Designing a minibinder against NlpD

The target is the murein hydrolase activator NlpD from an unclassified Variovorax, possibly a single domain of it: MPQSQQPAPVAAAAAPGAERTFLRPAKGAVLARFDGQRSKGVDFGGVEGDPVYAARGGKVVYSGNGLRGYGRLLLIKHDATFVSAYAHNSELLVKAGQTVKRGQLVARMGSTDADRVMLHFELRRQGKAVDPMGYLAESPSP

We start from this 67-residue minibinder: MKPIKKLKKIFKKFVKNYKKGKYDQRDLAEFIFYKKSEDLLEKNKGNKKLQKLFKELEKERNKLVKQ

Co-folded model of the target and the binder:
């Protein structure tokens, strides 16, 4: 009974002024979406080594593997409101303290602390996980 | 293990790390607080006392962060 979900229909509400300002951080298909319970983000598929891009510009606040369950984890603070998380990477290409630009290559996809190769992406609004799909610049054309 | 006590410990660690931290370390402390609190709440669905405590701790966190 598996159903694949294409990211084309994005209906999730976002905070005013923040809608679709974040770049999709990986090219692969969405494997799982935010549900506010067990899933605190969006999972993107791919193969090991696939590029992971910064969803927005900001400052790297964490780059390491010290948080159980995330594997190699990157946290980027974008402004006073938003932090994004990029989990399960095979390689981290930036260090805490670095400034990154929107769309910059910041990590490579992996399966660290995960069952398969994927990117687990979280968006945190003032600390709380929110559904990233309303904030991602998913597709301005169709 | 008692969920109320565990949440209080999570918050105490957050406050300690936030006060000791510099800029980026404060954002990490905040991420850890929310992540661990959310996991605990998910493990203890339906515990209204735990939910109330979390809301109270969020108010305290807001006071600390606004300084």
């Amino acid at each position: 009974m598996p159903q694949s979900q294409q990211p084309a229909p994005v209906a999730a509400a976002a905070a005013p002024g923040a809608e679709r300002t974040f770049l999709r951080p990986a090219k692969g298909a969405v494997l799982a979406r935010f549900d506010g319970q067990r899933s605190k983000g969006v999972d993107f598929g791919g193969v090991e080594g696939d590029p992971v891009y910064a969803a927005r510009g900001g400052k790297v606040v964490y780059s390491g593997n010290g948080l159980r369950g995330y594997g190699r984890l990157l946290l980027i603070k974008h402004d006073a409101t938003f932090v994004s998380a990029y989990a399960h990477n095979s390689e981290l290409l930036v260090k805490a303290g670095q400034t990154v630009k929107r769309g910059q290559l910041v990590a490579r996809m992996g399966s660290t602390d995960a069952d398969r190769v994927m990117l687990h992406f979280e968006l945190r609004r003032q600390g709380k996980a929110v559904d990233p799909m309303g904030y991602l610049a998913e597709s301005p054309s169709p | 293990m008692k969920p109320i006590k565990k949440l209080k410990k999570i918050f105490k660690k957050f406050v300690k790390n936030y006060k000791k931290g510099k800029y980026d370390q404060r954002d990490l402390a905040e991420f850890i607080f929310y992540k661990k609190s959310e996991d605990l709440l998910e493990k203890n669905k339906g515990n209204k006392k735990l939910q109330k405590l979390f809301k109270e701790l969020e108010k305290e966190r807001n006071k600390l962060v606004k300084q």

The site is a set of strands flanked by loops. Target residues V61, Y62, L67, Y70, L75 and A85 offer a largely nonpolar surface, with basic R38, K40, K59, K77, R124 and K128 around it. The binder lays its second helix across this surface, and its third helix reaches the target's Q126–K128 loop. Every structure and binding change here is a computed prediction, not an experimental observation.

Round 1. We begin with Y34M, in the second helix, where the tyrosine rests against target G127 and K128. Computed against the starting design, the result is flat for binding, and we keep the tyrosine. Methionine covers the same residues, so the contact apparently needs no aromatic ring.

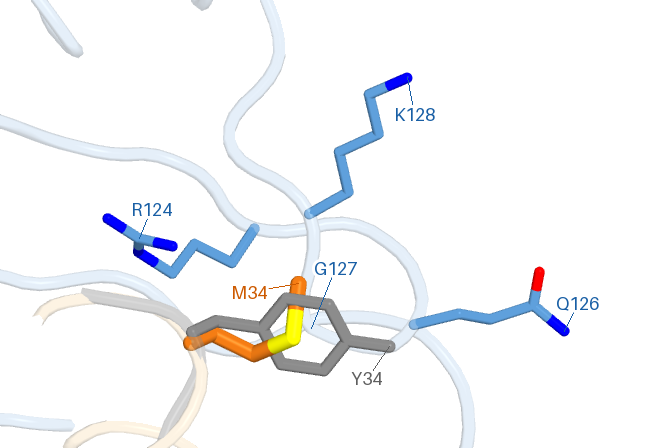
Y34M beside target R124, Q126, G127 and K128, with the old side chain gray, the new one orange and target residues blue. The close-ups each come from a single predicted structure, whose polar contacts are dashed; a bond that most other predictions lack is treated as absent in the text.

Round 2. Next is R61K, in the third helix, where the arginine only grazes target Q126. The change seems to help predicted binding, and we carry it forward. Lysine hydrogen-bonds to the Q126 backbone, perhaps because its shorter side chain fits the gap better. The gain comes even though binder D24 loses its salt bridge to target K59.

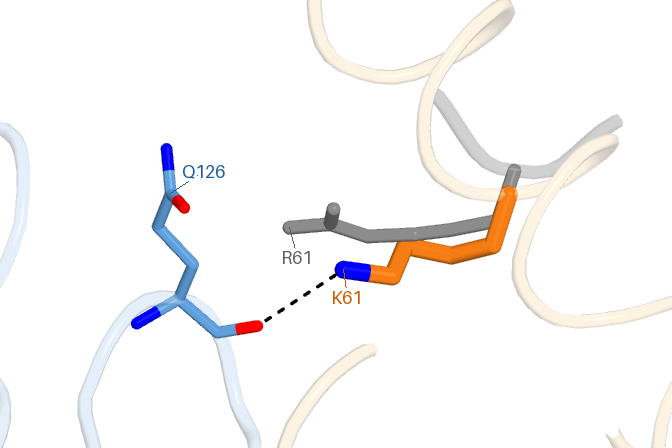
R61K beside target Q126.

Round 3. D27N/L28Y/E38L alters the second helix. D27 lies against target V61 and pairs with K77, L28 meets target Y62, and E38 leans on target K40 while forming a salt bridge with R124. For this variant, the predicted strength of binding shrinks sharply. No reliable bound arrangement emerges. Losing the acids may be responsible, but this round cannot separate the changes.

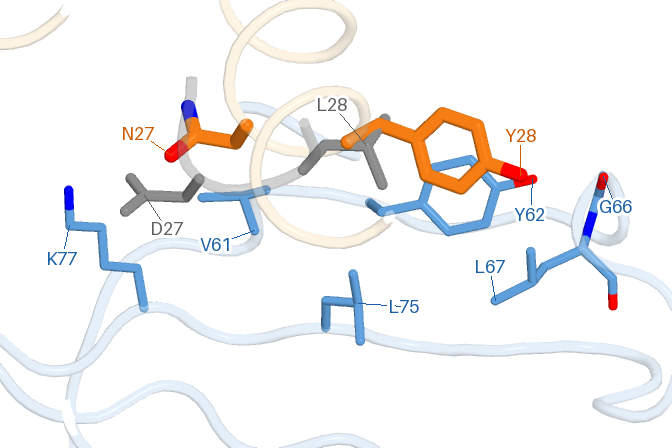
L28Y and D27N near target V61, Y62, L67 and K77.

Round 4. D24E lengthens a second-helix acid that touches target V61. When it is introduced into the best design so far, modelled binding is essentially unchanged, and D24 stays. Glutamate keeps the V61 contact, so its extra reach seems to offer little.

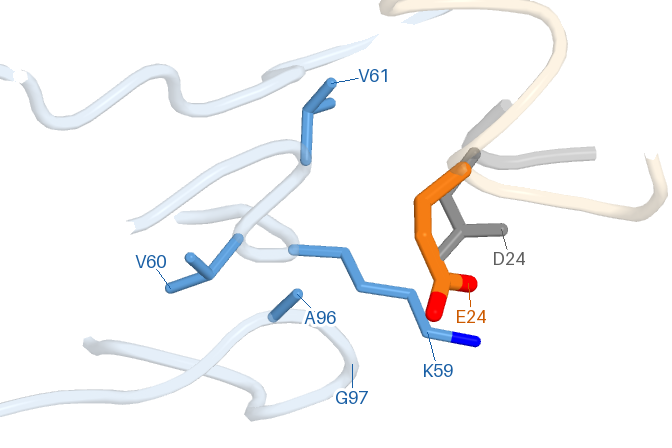
D24E near target K59, V61 and A96.

Round 5. D27N/I32Q/E42K replaces the partner of target K77, an isoleucine against target L67, and a glutamate against target R38. The predicted interaction suffers. N27 hydrogen-bonds to K77, K42 bonds to the R38 backbone, and Q32 scarcely reaches L67. Reduced nonpolar contact or added positive charge near a basic surface could explain the loss.

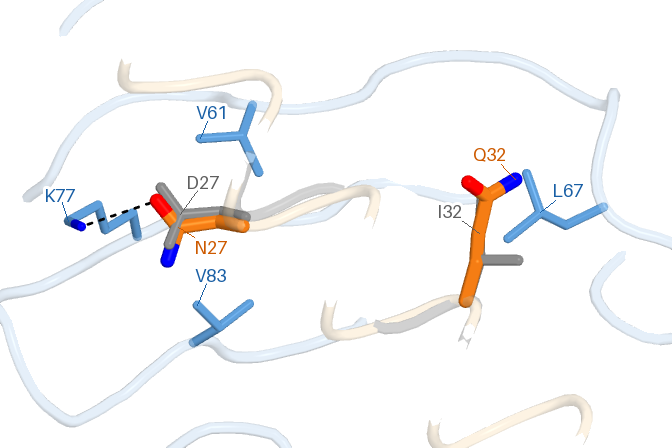
D27N and I32Q with target V61, L67, K77 and V83.

Round 6. E58Y replaces a third-helix glutamate that now just brushes target K128. Computed against the best design so far, it is negative for binding. Tyrosine only skims target Q126. Binder Y34 gains a hydrogen bond to the Q126 backbone but leaves K128, and binder K61 loses its own bond, suggesting that the ring unsettles the fit along this loop.

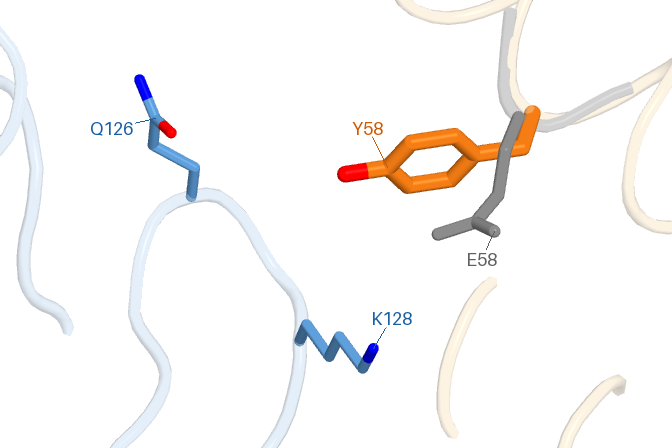
E58Y near target Q126 and K128.

Round 7. Now take F31N, in the middle of the second helix. The phenylalanine nestles among target L67, Y70, L75, A85 and R124. This change seems to hurt predicted binding badly. Asparagine touches only target V83, and is probably too small and polar to fill the hydrophobic hollow the ring occupied.

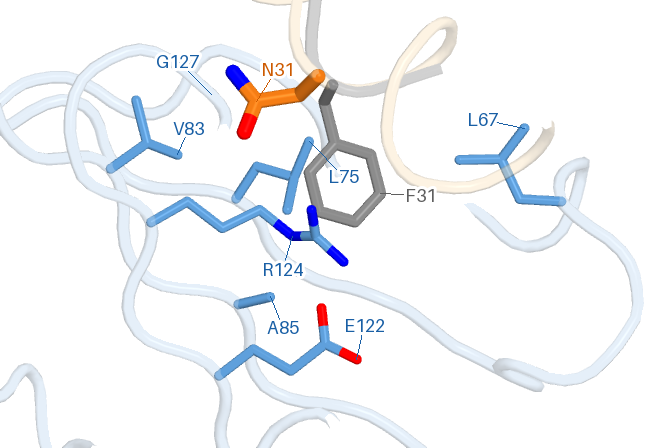
F31N among target L67, L75, V83, A85 and R124.

Round 8. D24V/F31E/I32F changes that same ring, along with the residues touching target V61 and L67. The computed strength of binding falls steeply, and the binder cannot be placed with confidence. Putting a charge into the hollow is a plausible cause, though the other changes may contribute.

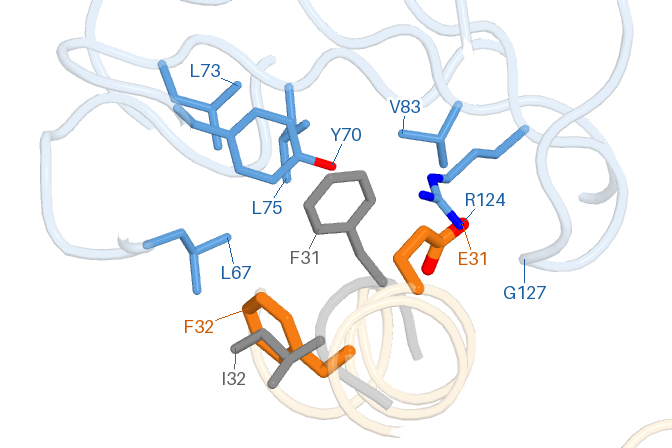
F31E and I32F near target L67, Y70, L75 and R124.

Round 9. F31D alone swaps the ring in the hollow for a short acid. When it enters the best design so far, predicted binding is greatly weakened. There is no dependable structure to inspect, but aspartate presumably forfeits the nonpolar packing and is costly to remove from water, even with target R124 nearby.

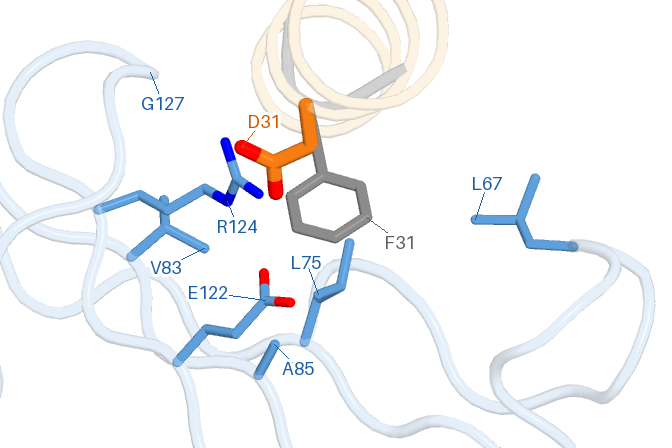
F31D laid onto the earlier design's pose, among target L67, L75, A85, E122 and R124.

Round 10. D27E/E38A/E42V changes the acids facing target K77, R124 and R38, respectively. The modelled interaction suffers heavily. E27 preserves the K77 salt bridge, while A38 and V42 make no lasting contact. That points toward the loss of those acids, without telling us how much each matters.

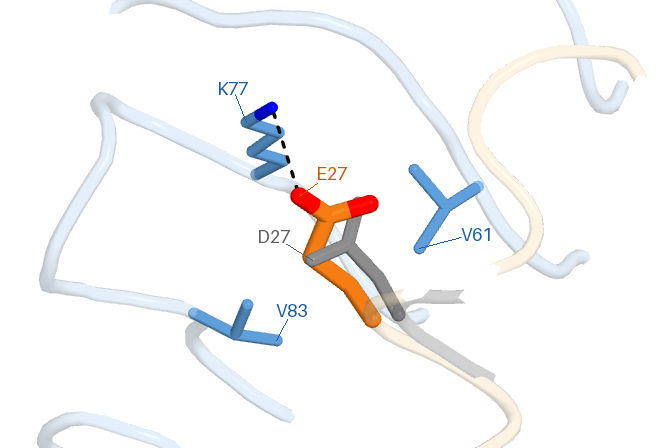
D27E with target V61, K77 and V83.

Round 11. D24L/E38R/E42V replaces the aspartate on target V61 and the same glutamates facing R124 and R38. Compared with the best design so far, the computed effect on binding is negative. L24 spreads across target K59, V61 and K77, while V42 hardly reaches target R38. The new arginine hydrogen-bonds to the backbone of target R38 but sits close to positively charged K40. Trading a salt bridge for repulsion likely outweighs the added contacts.

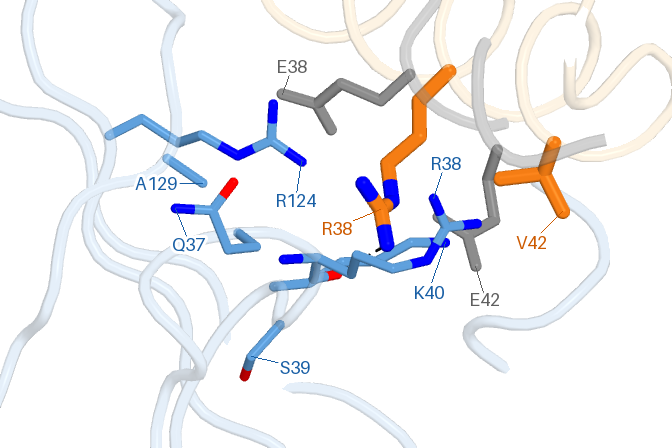
E38R and E42V near target Q37, R38, K40 and R124.

Round 12. E38L on its own replaces the glutamate that meets target K40 and R124. The change seems to hurt greatly in the prediction, leaving no trustworthy bound arrangement. Leucine has similar bulk but no charge, so the carboxylate is probably what matters. This change could by itself account for round 3.

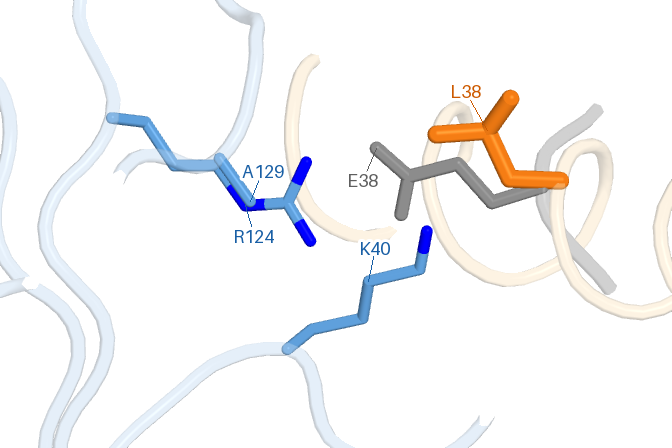
E38L laid onto the earlier design's pose, beside target K40, R124 and A129.

Round 13. E30Y/Y34F/E38L combines that change with replacements for E30, which touches target G127, and Y34, which touches G127 and K128. Predicted binding strength again drops sharply, and the binder's placement is uncertain. The new aromatic residues evidently cannot make up for E38L, and their own effects remain hidden.

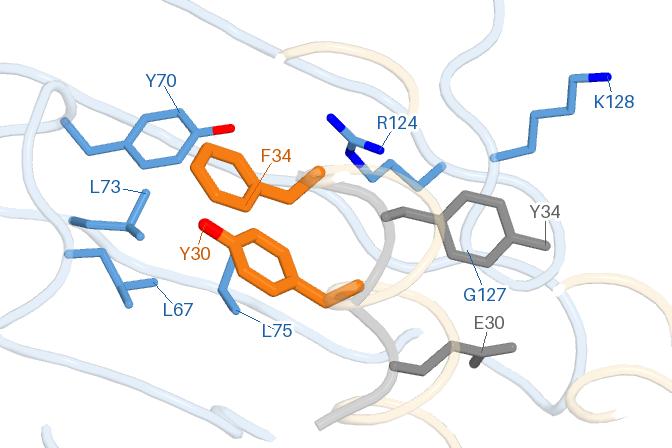
Y34F and E30Y laid onto the earlier design's pose, near target Y70, R124, G127 and K128.

Round 14. K66A trims a lysine near the end of the third helix that has no stable contact with the target. With it in the best design so far, expected binding is left about the same, and we keep K66. Alanine makes no contact either, as fits a position outside the interface.

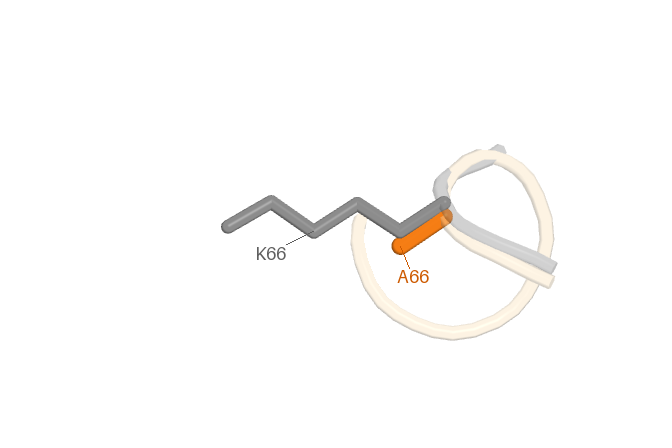
K66A, with no target residue close enough to draw.

Round 15. D24S/I32L/E38W changes the residues on target V61 and L67 and the partner of target R124. The predicted interaction suffers severely. S24 and L32 retain their neighbours. Tryptophan lies against target G36 and K40 but cannot form the salt bridge, and binder F31 and E42 lose touch with target A85 and R38, respectively. Bulk appears to be a poor substitute for charge here.

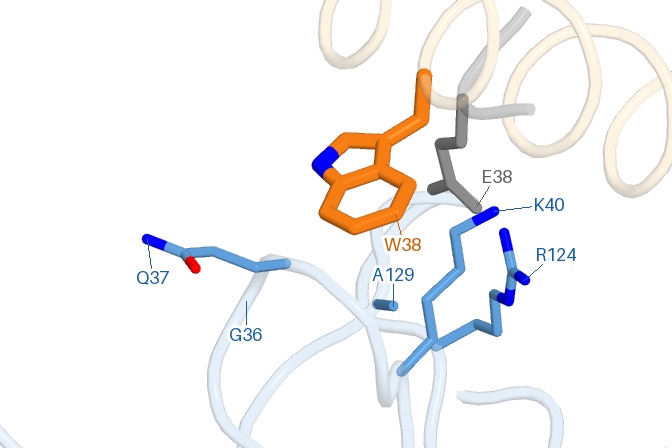
E38W near target G36, Q37, K40 and R124.

Round 16. I32R replaces the second-helix isoleucine against target L67. Computed against the best design so far, it is flat for binding, so I32 stays. Arginine still rests on L67, probably using its hydrocarbon stem while its charge stays in water.

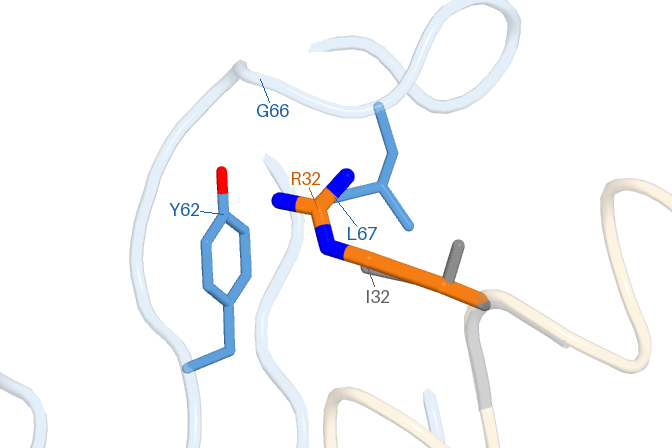
I32R beside target Y62, G66 and L67.

Round 17. D27V/Y34M/K35V replaces the aspartate on target V61 and K77, the tyrosine on target G127 and K128, and a lysine against target Y70. Together these changes seem to help predicted binding, and we keep them. Each new side chain holds the same neighbours, although V27 cannot form the K77 salt bridge. Binder Y23 now touches target K59, and D24 regains its salt bridge there. The valines may suit nonpolar V61 and the Y70 ring better than charged residues do. Y34M was neutral alone in the starting design, but no single change can be credited here.

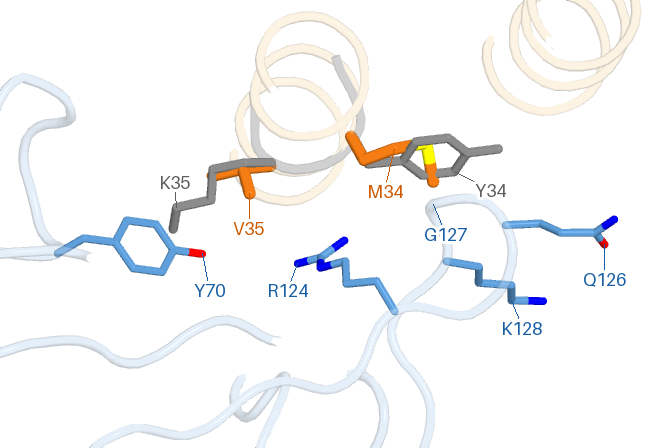
Y34M and K35V with target Y70, R124, G127 and K128.

The best design overall carries D27V/Y34M/K35V/R61K. It is predicted to bind better than the start, with a confidently modelled interface. Here is its sequence: MKPIKKLKKIFKKFVKNYKKGKYDQRVLAEFIFMVKSEDLLEKNKGNKKLQKLFKELEKEKNKLVKQ

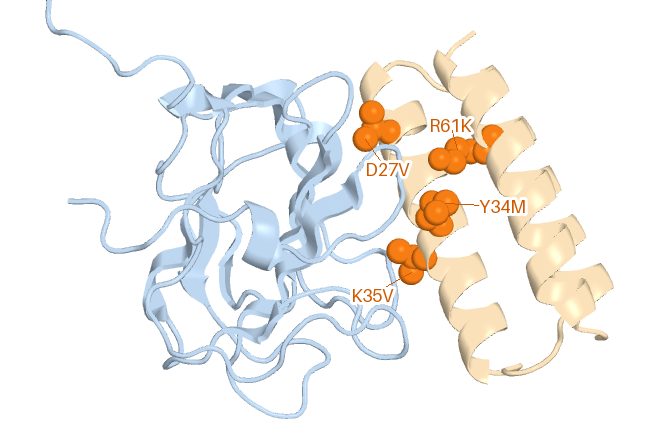
The whole final complex, with the target pale blue, the binder pale orange and the side chains that differ from the start as orange spheres.

So what does this target want? Above all, the predictions favor a large hydrophobic ring at binder position 31, seated among target L67, Y70, L75 and A85, and a glutamate at 38, paired with target R124. Around these, they favor lysine at binder position 61 for the target's Q126 backbone, and the combination of valines at 27 and 35 with methionine at 34. They also support keeping binder E58 and, less certainly, E42, which changes only alongside other residues.

There is more freedom elsewhere in the binder: position 24 accepts either acid, 32 accepts isoleucine or arginine, and 66 accepts alanine. What the predictions discourage is a small polar or acidic residue at 31, tyrosine at 58, and trading the negative charge at 38 for a hydrophobic or positive side chain.